Scientist: The target is crystal protein ET79 from Burkholderia: MAARSVIAKFTNNTKFVLTLDKSSVQLEIGQWVTSPPDQILPGDVGQWESESDSYDTGTQGNLRYQFFDQSTSNVYVNWMDPFSAESHYSIECDAGGFKVGHDGSNDRNATVDYYINEA

The starting binder is: SLEEIYQELVSIYYAIFRMIHANSKAHGGAGDTPLDKKLQKKRKIVVKMYIIVQKMIGKQKAEEEEAQQ

A model of the two together, with the target as the first chain:
């Protein structure tokens, strides 16, 4: 039976350090293969991976990274790779002047490329 | 259909998720308000609901595959 997994790759195309809010990390369904990094430096790609923890489930989680640009700004990342339904991924930034997005597939073992750019 | 129900549950999940983060930001990043506790409870319920729907969709697809002999 195929397991479900999500590799998230979060590219930081800003001049700011993205710092993980460890208290925000929620793994709703599944288990960690690779935990999210504490920081993603300017120009770097942060990577994590979760997978299903049973035969008939998917994997799903969310977290936020924070950076300081005159005030604390937040980037919220979600991944949802269900067992038998359409996958959903999202990324949102609560600060102006930044553009976020993602690219991923409805594969059982997905790689999702998230990004934040200065707009 | 089951897929439509799933999509509605996903939409509700993201709405709750956004409310949790808006409430947290209004309180300096700390989430320990009565509203936060209520939203966290609702989030968990919605997750349980769409897991059930996912399994129902999987069963439906398996039955459709058996019928395609």
């Amino acid at each position: 039976m195929a397991a479900r997994s999500v590799i998230a790759k979060f590219t930081n195309n800003t001049k700011f350090v993205l710092t993980l809010d460890k208290s925000s990390v929620q793994l709703e369904i599944g288990q960690w293969v690779t935990s999210p990094p504490d920081q993603i430096l300017p120009g770097d790609v942060g990577q994590w991976e979760s997978e299903s923890d049973s035969y008939d489930t998917g994997t799903q989680g969310n977290l936020r990274y924070q950076f300081f640009d005159q005030s604390t700004s937040n980037v919220y990342v979600n991944w949802m790779d269900p067992f038998s339904a359409e996958s959903h991924y999202s990324i949102e930034c609560d600060a102006g002047g930044f553009k976020v997005g993602h690219d991923g597939s409805n594969d059982r073992n997905a790689t999702v490329d998230y990004y934040i750019n200065e707009a | 259909s089951l897929e439509e129900i799933y999509q509605e549950l996903v939409s509700i999940y993201y709405a709750i998720f956004r409310m949790i983060h808006a409430n947290s930001k209004a309180h300096g990043g700390a989430g320990d308000t009565p509203l936060d506790k209520k939203l966290q409870k609702k989030r968990k319920i919605v997750v349980k609901m769409y897991i059930i729907v996912q399994k129902m969709i999987g069963k439906q697809k398996a039955e459709e595959e058996e019928a395609q002999q």

Colleague: Every structure and outcome here comes from a computed prediction, and none from an experiment.

Scientist: What does Q54→D do in the binder's second helix?

Colleague: Predicted affinity rises sharply, and this mutant becomes the working design. Glutamine rests against target P82 and hydrogen-bonds to the backbone of F83. Aspartate lies along the target's P82, F83 and S84 and bonds to the backbone of F83, S84 and A85. A short carboxylate is well suited to accepting hydrogen bonds from a loop's backbone amides, which probably explains the gain.

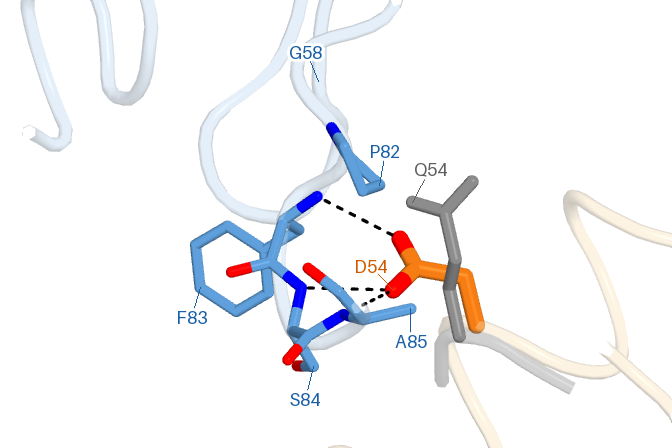
Binder Q54→D beside target G58 and P82 to A85, with the old side chain gray, the new one orange and target residues blue. Only one of the repeated predictions is pictured each time, with dashes for its possible hydrogen bonds; a bond that most other predictions lack is treated as absent in the text.

Scientist: And S24→Q, in the first helix?

Colleague: Predicted binding is about the same, so serine stays. It has no lasting contact with the target, whereas the longer glutamine reaches target R64 and forms a hydrogen bond. That bond may only just repay the cost of immobilizing a flexible side chain.

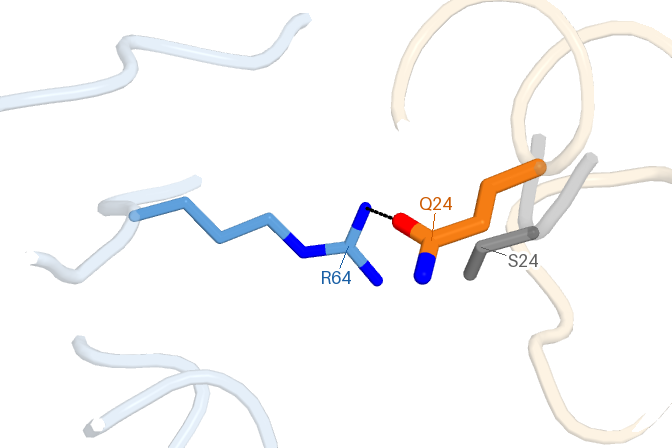
Binder S24→Q with target R64.

Scientist: What about K55→S in the second helix?

Colleague: The modelled interface holds level, and the replacement is not kept. In the working design, lysine only grazes target D56 and T57, and serine makes no consistent contact, so there seems to be little to lose.

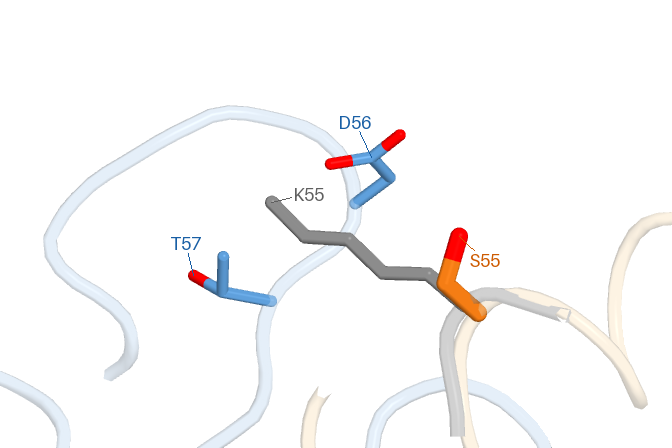
Binder K55→S with target D56 and T57.

Scientist: How does Q7→E fare in the first helix?

Colleague: It is predicted to improve binding and joins the working design. Glutamine hydrogen-bonds to target E86 and H88, while glutamate keeps only the bond to H88. A carboxylate might be a better partner for histidine, but the contacts alone do not explain the gain.

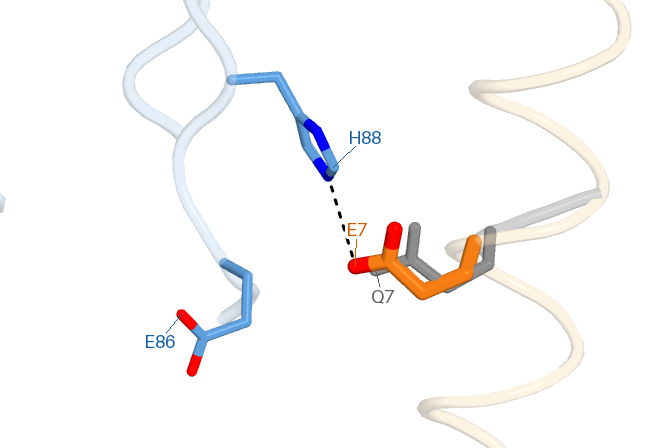
Binder Q7→E with target E86 and H88.

Scientist: With E7 in the binder, what does S24→Q do?

Colleague: Now predicted affinity falls, and serine remains. Serine brushes target R64, and glutamine again hydrogen-bonds to it. Elsewhere, binder Y13 trades packing against target E28 for M80. The cause of the decline is unclear, but an added hydrogen bond evidently does not guarantee a better prediction.

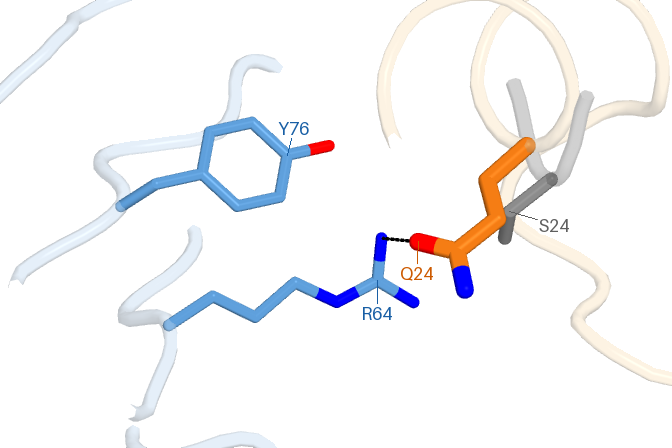
Binder S24→Q with target R64 and Y76.

Scientist: Suppose S24→Q comes with G31→T in the connecting loop and Y50→M in the second helix.

Colleague: The modelled interface improves, and all three are carried forward. Binder Q24 now hydrogen-bonds to target Y76 as well as R64. T31 lightly touches target S23 and R64, where glycine had no regular partner. M50 gives up the tyrosine's hydrogen bond and packing with target Q60 but stays against M80, a reasonable match for a flexible, nonpolar side chain. The gain belongs to the combination and cannot be assigned to any one replacement.

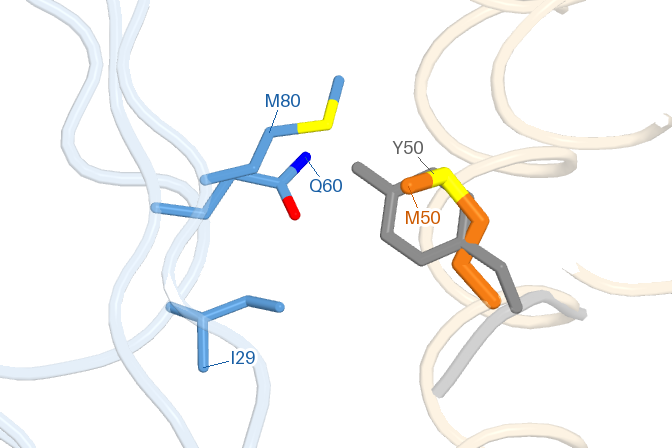
Binder Y50→M with target I29, Q60 and M80.

Scientist: What happens with R18→T in the first helix, together with M50→L and D54→M?

Colleague: That mutant is predicted to destabilize the complex and is set aside. Threonine loses the arginine's faint contact with target E92, and leucine, like methionine, sits against target M80. Binder M54 packs against target I29, M80 and P82 but lacks the aspartate's hydrogen bonds to the loop backbone. Binder G58 also loses its backbone bond to target S84. The looser hold on that loop is a plausible cause, though the other replacements may contribute.

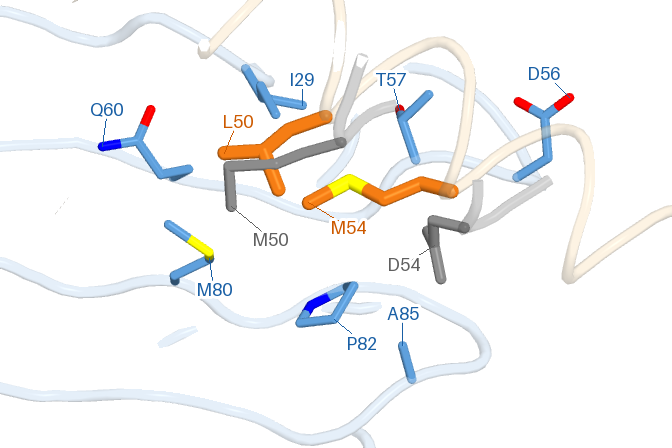
Binder D54→M and M50→L with target residues including I29, M80 and P82.

Scientist: And V10→Q, in the first helix?

Colleague: It is predicted to impair binding, so valine stays. Both side chains lie against target M80 and H88, but glutamine puts a polar amide there without gaining a hydrogen bond to the target. Binder E7 also loses its bond to target H88, and binder Y13 its bond to target N78. This spot probably prefers a nonpolar side chain.

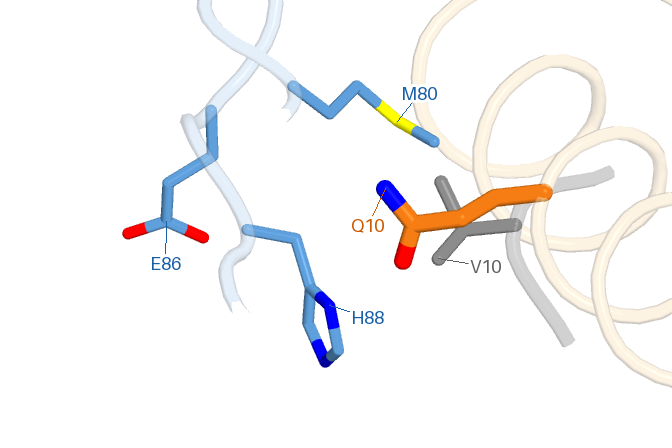
Binder V10→Q with target M80, E86 and H88.

Scientist: What about Y13→S in the first helix, with D54→V and K61→Y in the second?

Colleague: The modelled interface deteriorates badly, and none is kept. Binder Y13 hydrogen-bonds to target E28, N62 and N78 and packs against E28 and M80, while serine offers only a bond to target Q60. V54 touches target T57 and F83 without the aspartate's backbone bonds. Y61 exchanges the lysine's bond to the backbone of target S84 for a glancing contact with F83. The whole binder also shifts on the target, so the individual effects cannot be separated.

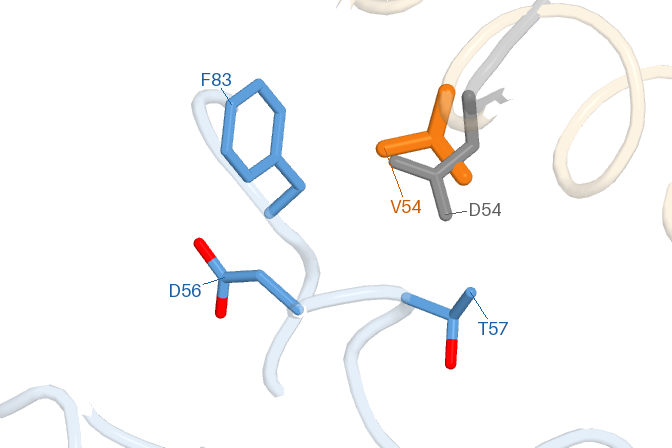
Binder D54→V with target D56, T57 and F83, the old binder superimposed on the new pose.

Scientist: What does Y14→S do on its own, in the first helix?

Colleague: Predicted affinity hardly moves, and the working design keeps tyrosine. Y14 hydrogen-bonds to target N78 and lies against M80 and S90, while serine has no persistent contact. The contacts do not show why losing all that costs so little, but this ring appears dispensable here.

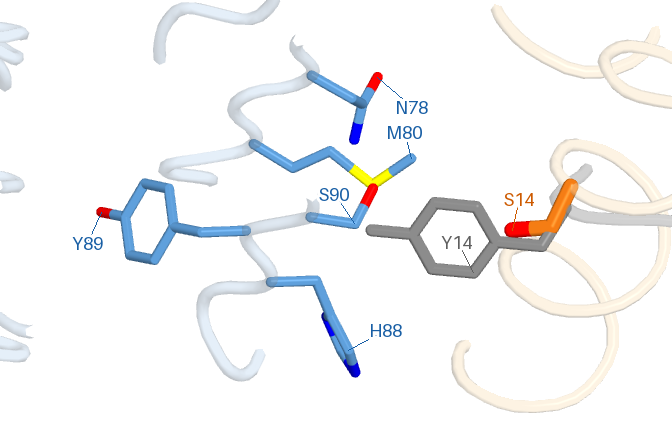
Binder Y14→S with target N78, M80, H88, Y89 and S90.

Scientist: Back at binder position 10, how does V10→L compare?

Colleague: The complex is predicted to be about as stable, and valine is retained. Leucine covers the same target residues, M80 and H88, which fits a preference for nonpolar character with some latitude in size. The bond from binder E7 to target H88 disappears here too, so its loss alone is unlikely to explain the glutamine result.

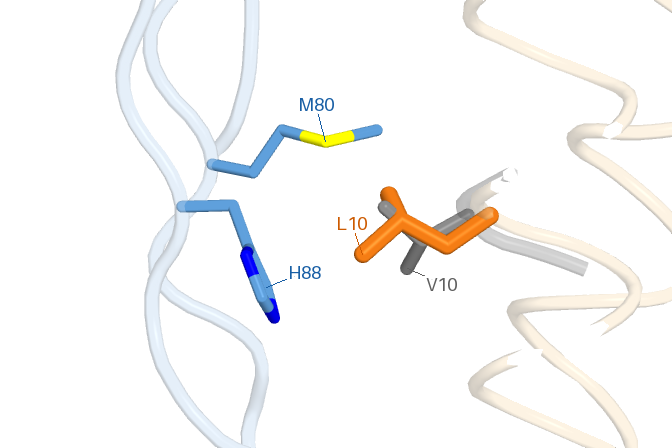
Binder V10→L with target M80 and H88.

Scientist: And H21→M, further along that helix?

Colleague: This replacement is predicted to stabilize the complex, and it enters the working design. Histidine packs against target Y76 and hydrogen-bonds to E92. Methionine packs against both, and binder F17 regains contact with target Y76. A pliable, nonpolar chain may fit beside that aromatic ring well enough to outweigh the lost hydrogen bond.

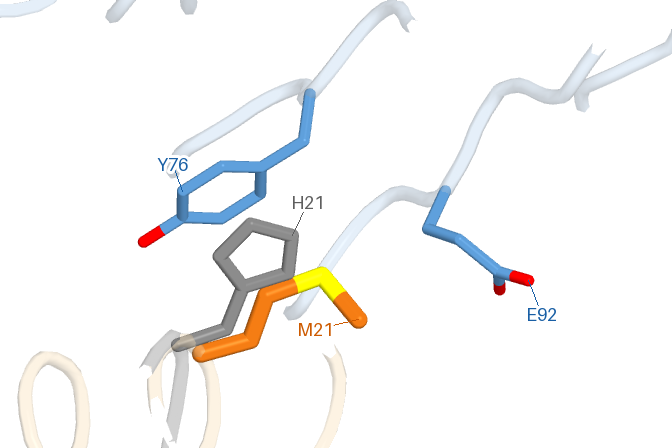
Binder H21→M with target Y76 and E92.

Scientist: What comes of T31→D in the loop, plus R43→Y and D54→S in the second helix?

Colleague: Predicted affinity falls steeply, so the mutant is dropped. Where threonine only skims the target, D31 hydrogen-bonds to target S23 but brings its negative charge close to target D21. Y43 packs against target Q26 and E28 and bonds to E28 and N62, but forfeits the arginine's salt bridge to E28. S54 scarcely reaches the target loop at P82 to S84, and the backbone bonds are gone. Charge repulsion, the missing salt bridge and the released loop could each play a part.

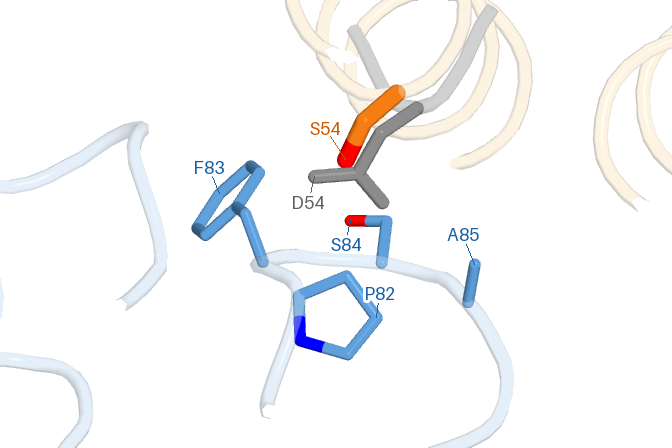
Binder D54→S with target P82, F83, S84 and A85.

Scientist: How about F17→I in the first helix?

Colleague: The modelled interface deteriorates, and phenylalanine stays. Its ring spreads across N62, Y76 and N78 on the target's strands, whereas isoleucine makes only marginal contact with target Q26 and N62. Both are hydrophobic, so the difference probably lies in the ring's reach and flat shape.

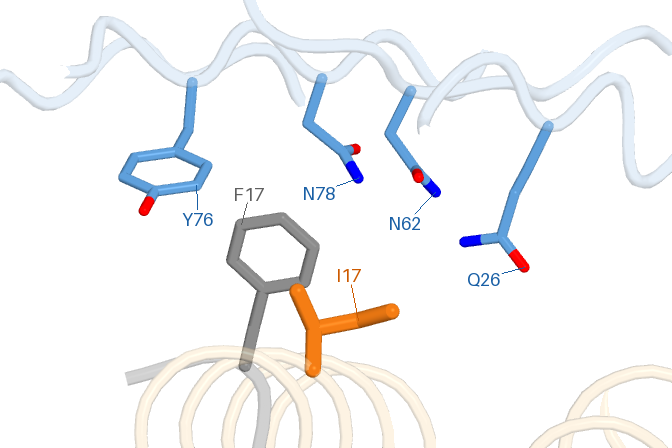
Binder F17→I with target Q26, N62, Y76 and N78.

Scientist: What does D54→L do by itself?

Colleague: It is predicted to impair binding and is not adopted. Leucine rests against target T57 and P82, but its side chain cannot hydrogen-bond to the backbone of F83, S84 and A85. Binder I57 also loses contact with target A85, and binder G58 its bond to target S84. Since leucine branches much as aspartate does, this single replacement suggests that the carboxylate itself matters.

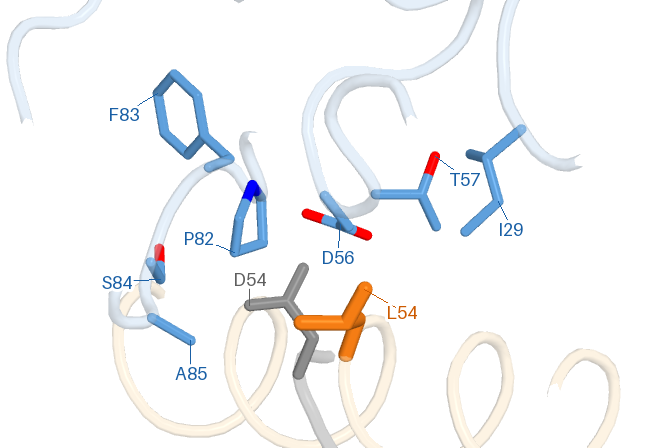
Binder D54→L with target I29, D56, T57 and P82 to A85.

Scientist: And R43→K?

Colleague: Predicted binding is essentially unchanged, so arginine remains. Lysine reproduces both the hydrogen bond to target Q26 and the salt bridge with E28. Either long, positively charged side chain seems to serve.

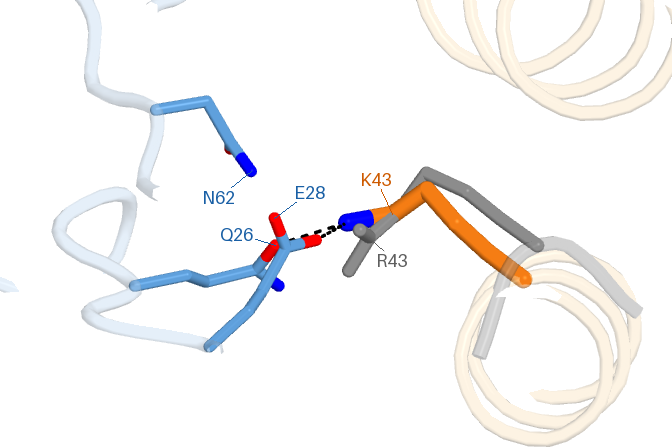
Binder R43→K with target Q26, E28 and N62.

Scientist: What about E7→S?

Colleague: The modelled interface is neither better nor worse, and glutamate is kept. Serine loses the hydrogen bond to target H88 and finds no stable contact in its place. That bond therefore looks optional here, which leaves glutamate's earlier advantage over glutamine unexplained.

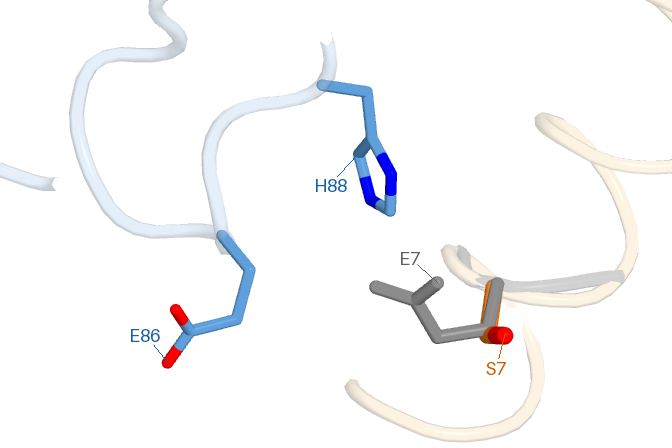
Binder E7→S with target E86 and H88.

Scientist: Which design comes out best overall?

Colleague: The one carrying Q7→E, H21→M, S24→Q, G31→T, Y50→M and Q54→D, which is predicted to bind far better than the start: SLEEIYEELVSIYYAIFRMIMANQKAHGGATDTPLDKKLQKKRKIVVKMMIIVDKMIGKQKAEEEEAQQ

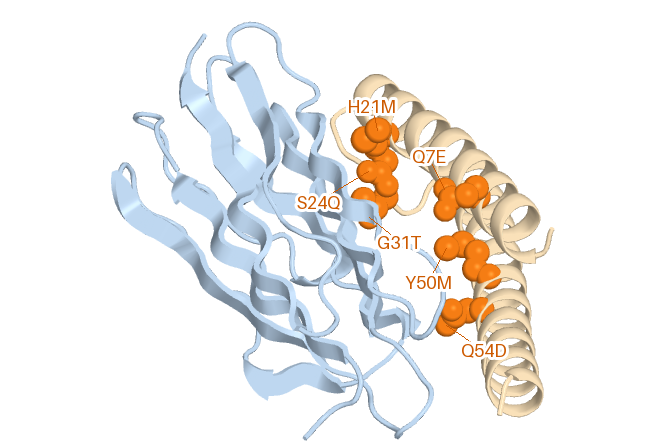
The final complex, with the target pale blue, the binder pale orange and side chains that differ from the start as orange spheres.

Scientist: So what does this target want from a binder?

Colleague: Above all, the predictions favor aspartate at binder position 54, hydrogen-bonded to the backbone of the target loop from F83 to A85. Over the target's strands they favor nonpolar binder side chains: phenylalanine at 17 across N62, Y76 and N78, methionine at 21 against Y76 and E92, and valine or leucine at 10 against M80 and H88. Arginine or lysine at 43 suits target E28. Binder Y13, Q24, T31 and M50 also belong to the best design, but their support comes only from combined replacements. Binder positions 7, 14 and 55 each tolerate serine.

The predictions argue against glutamine at 10, isoleucine at 17 and giving up the carboxylate at 54. With less certainty, they also discourage shrinking Y13, removing the positive charge at 43 or placing an acid near target D21.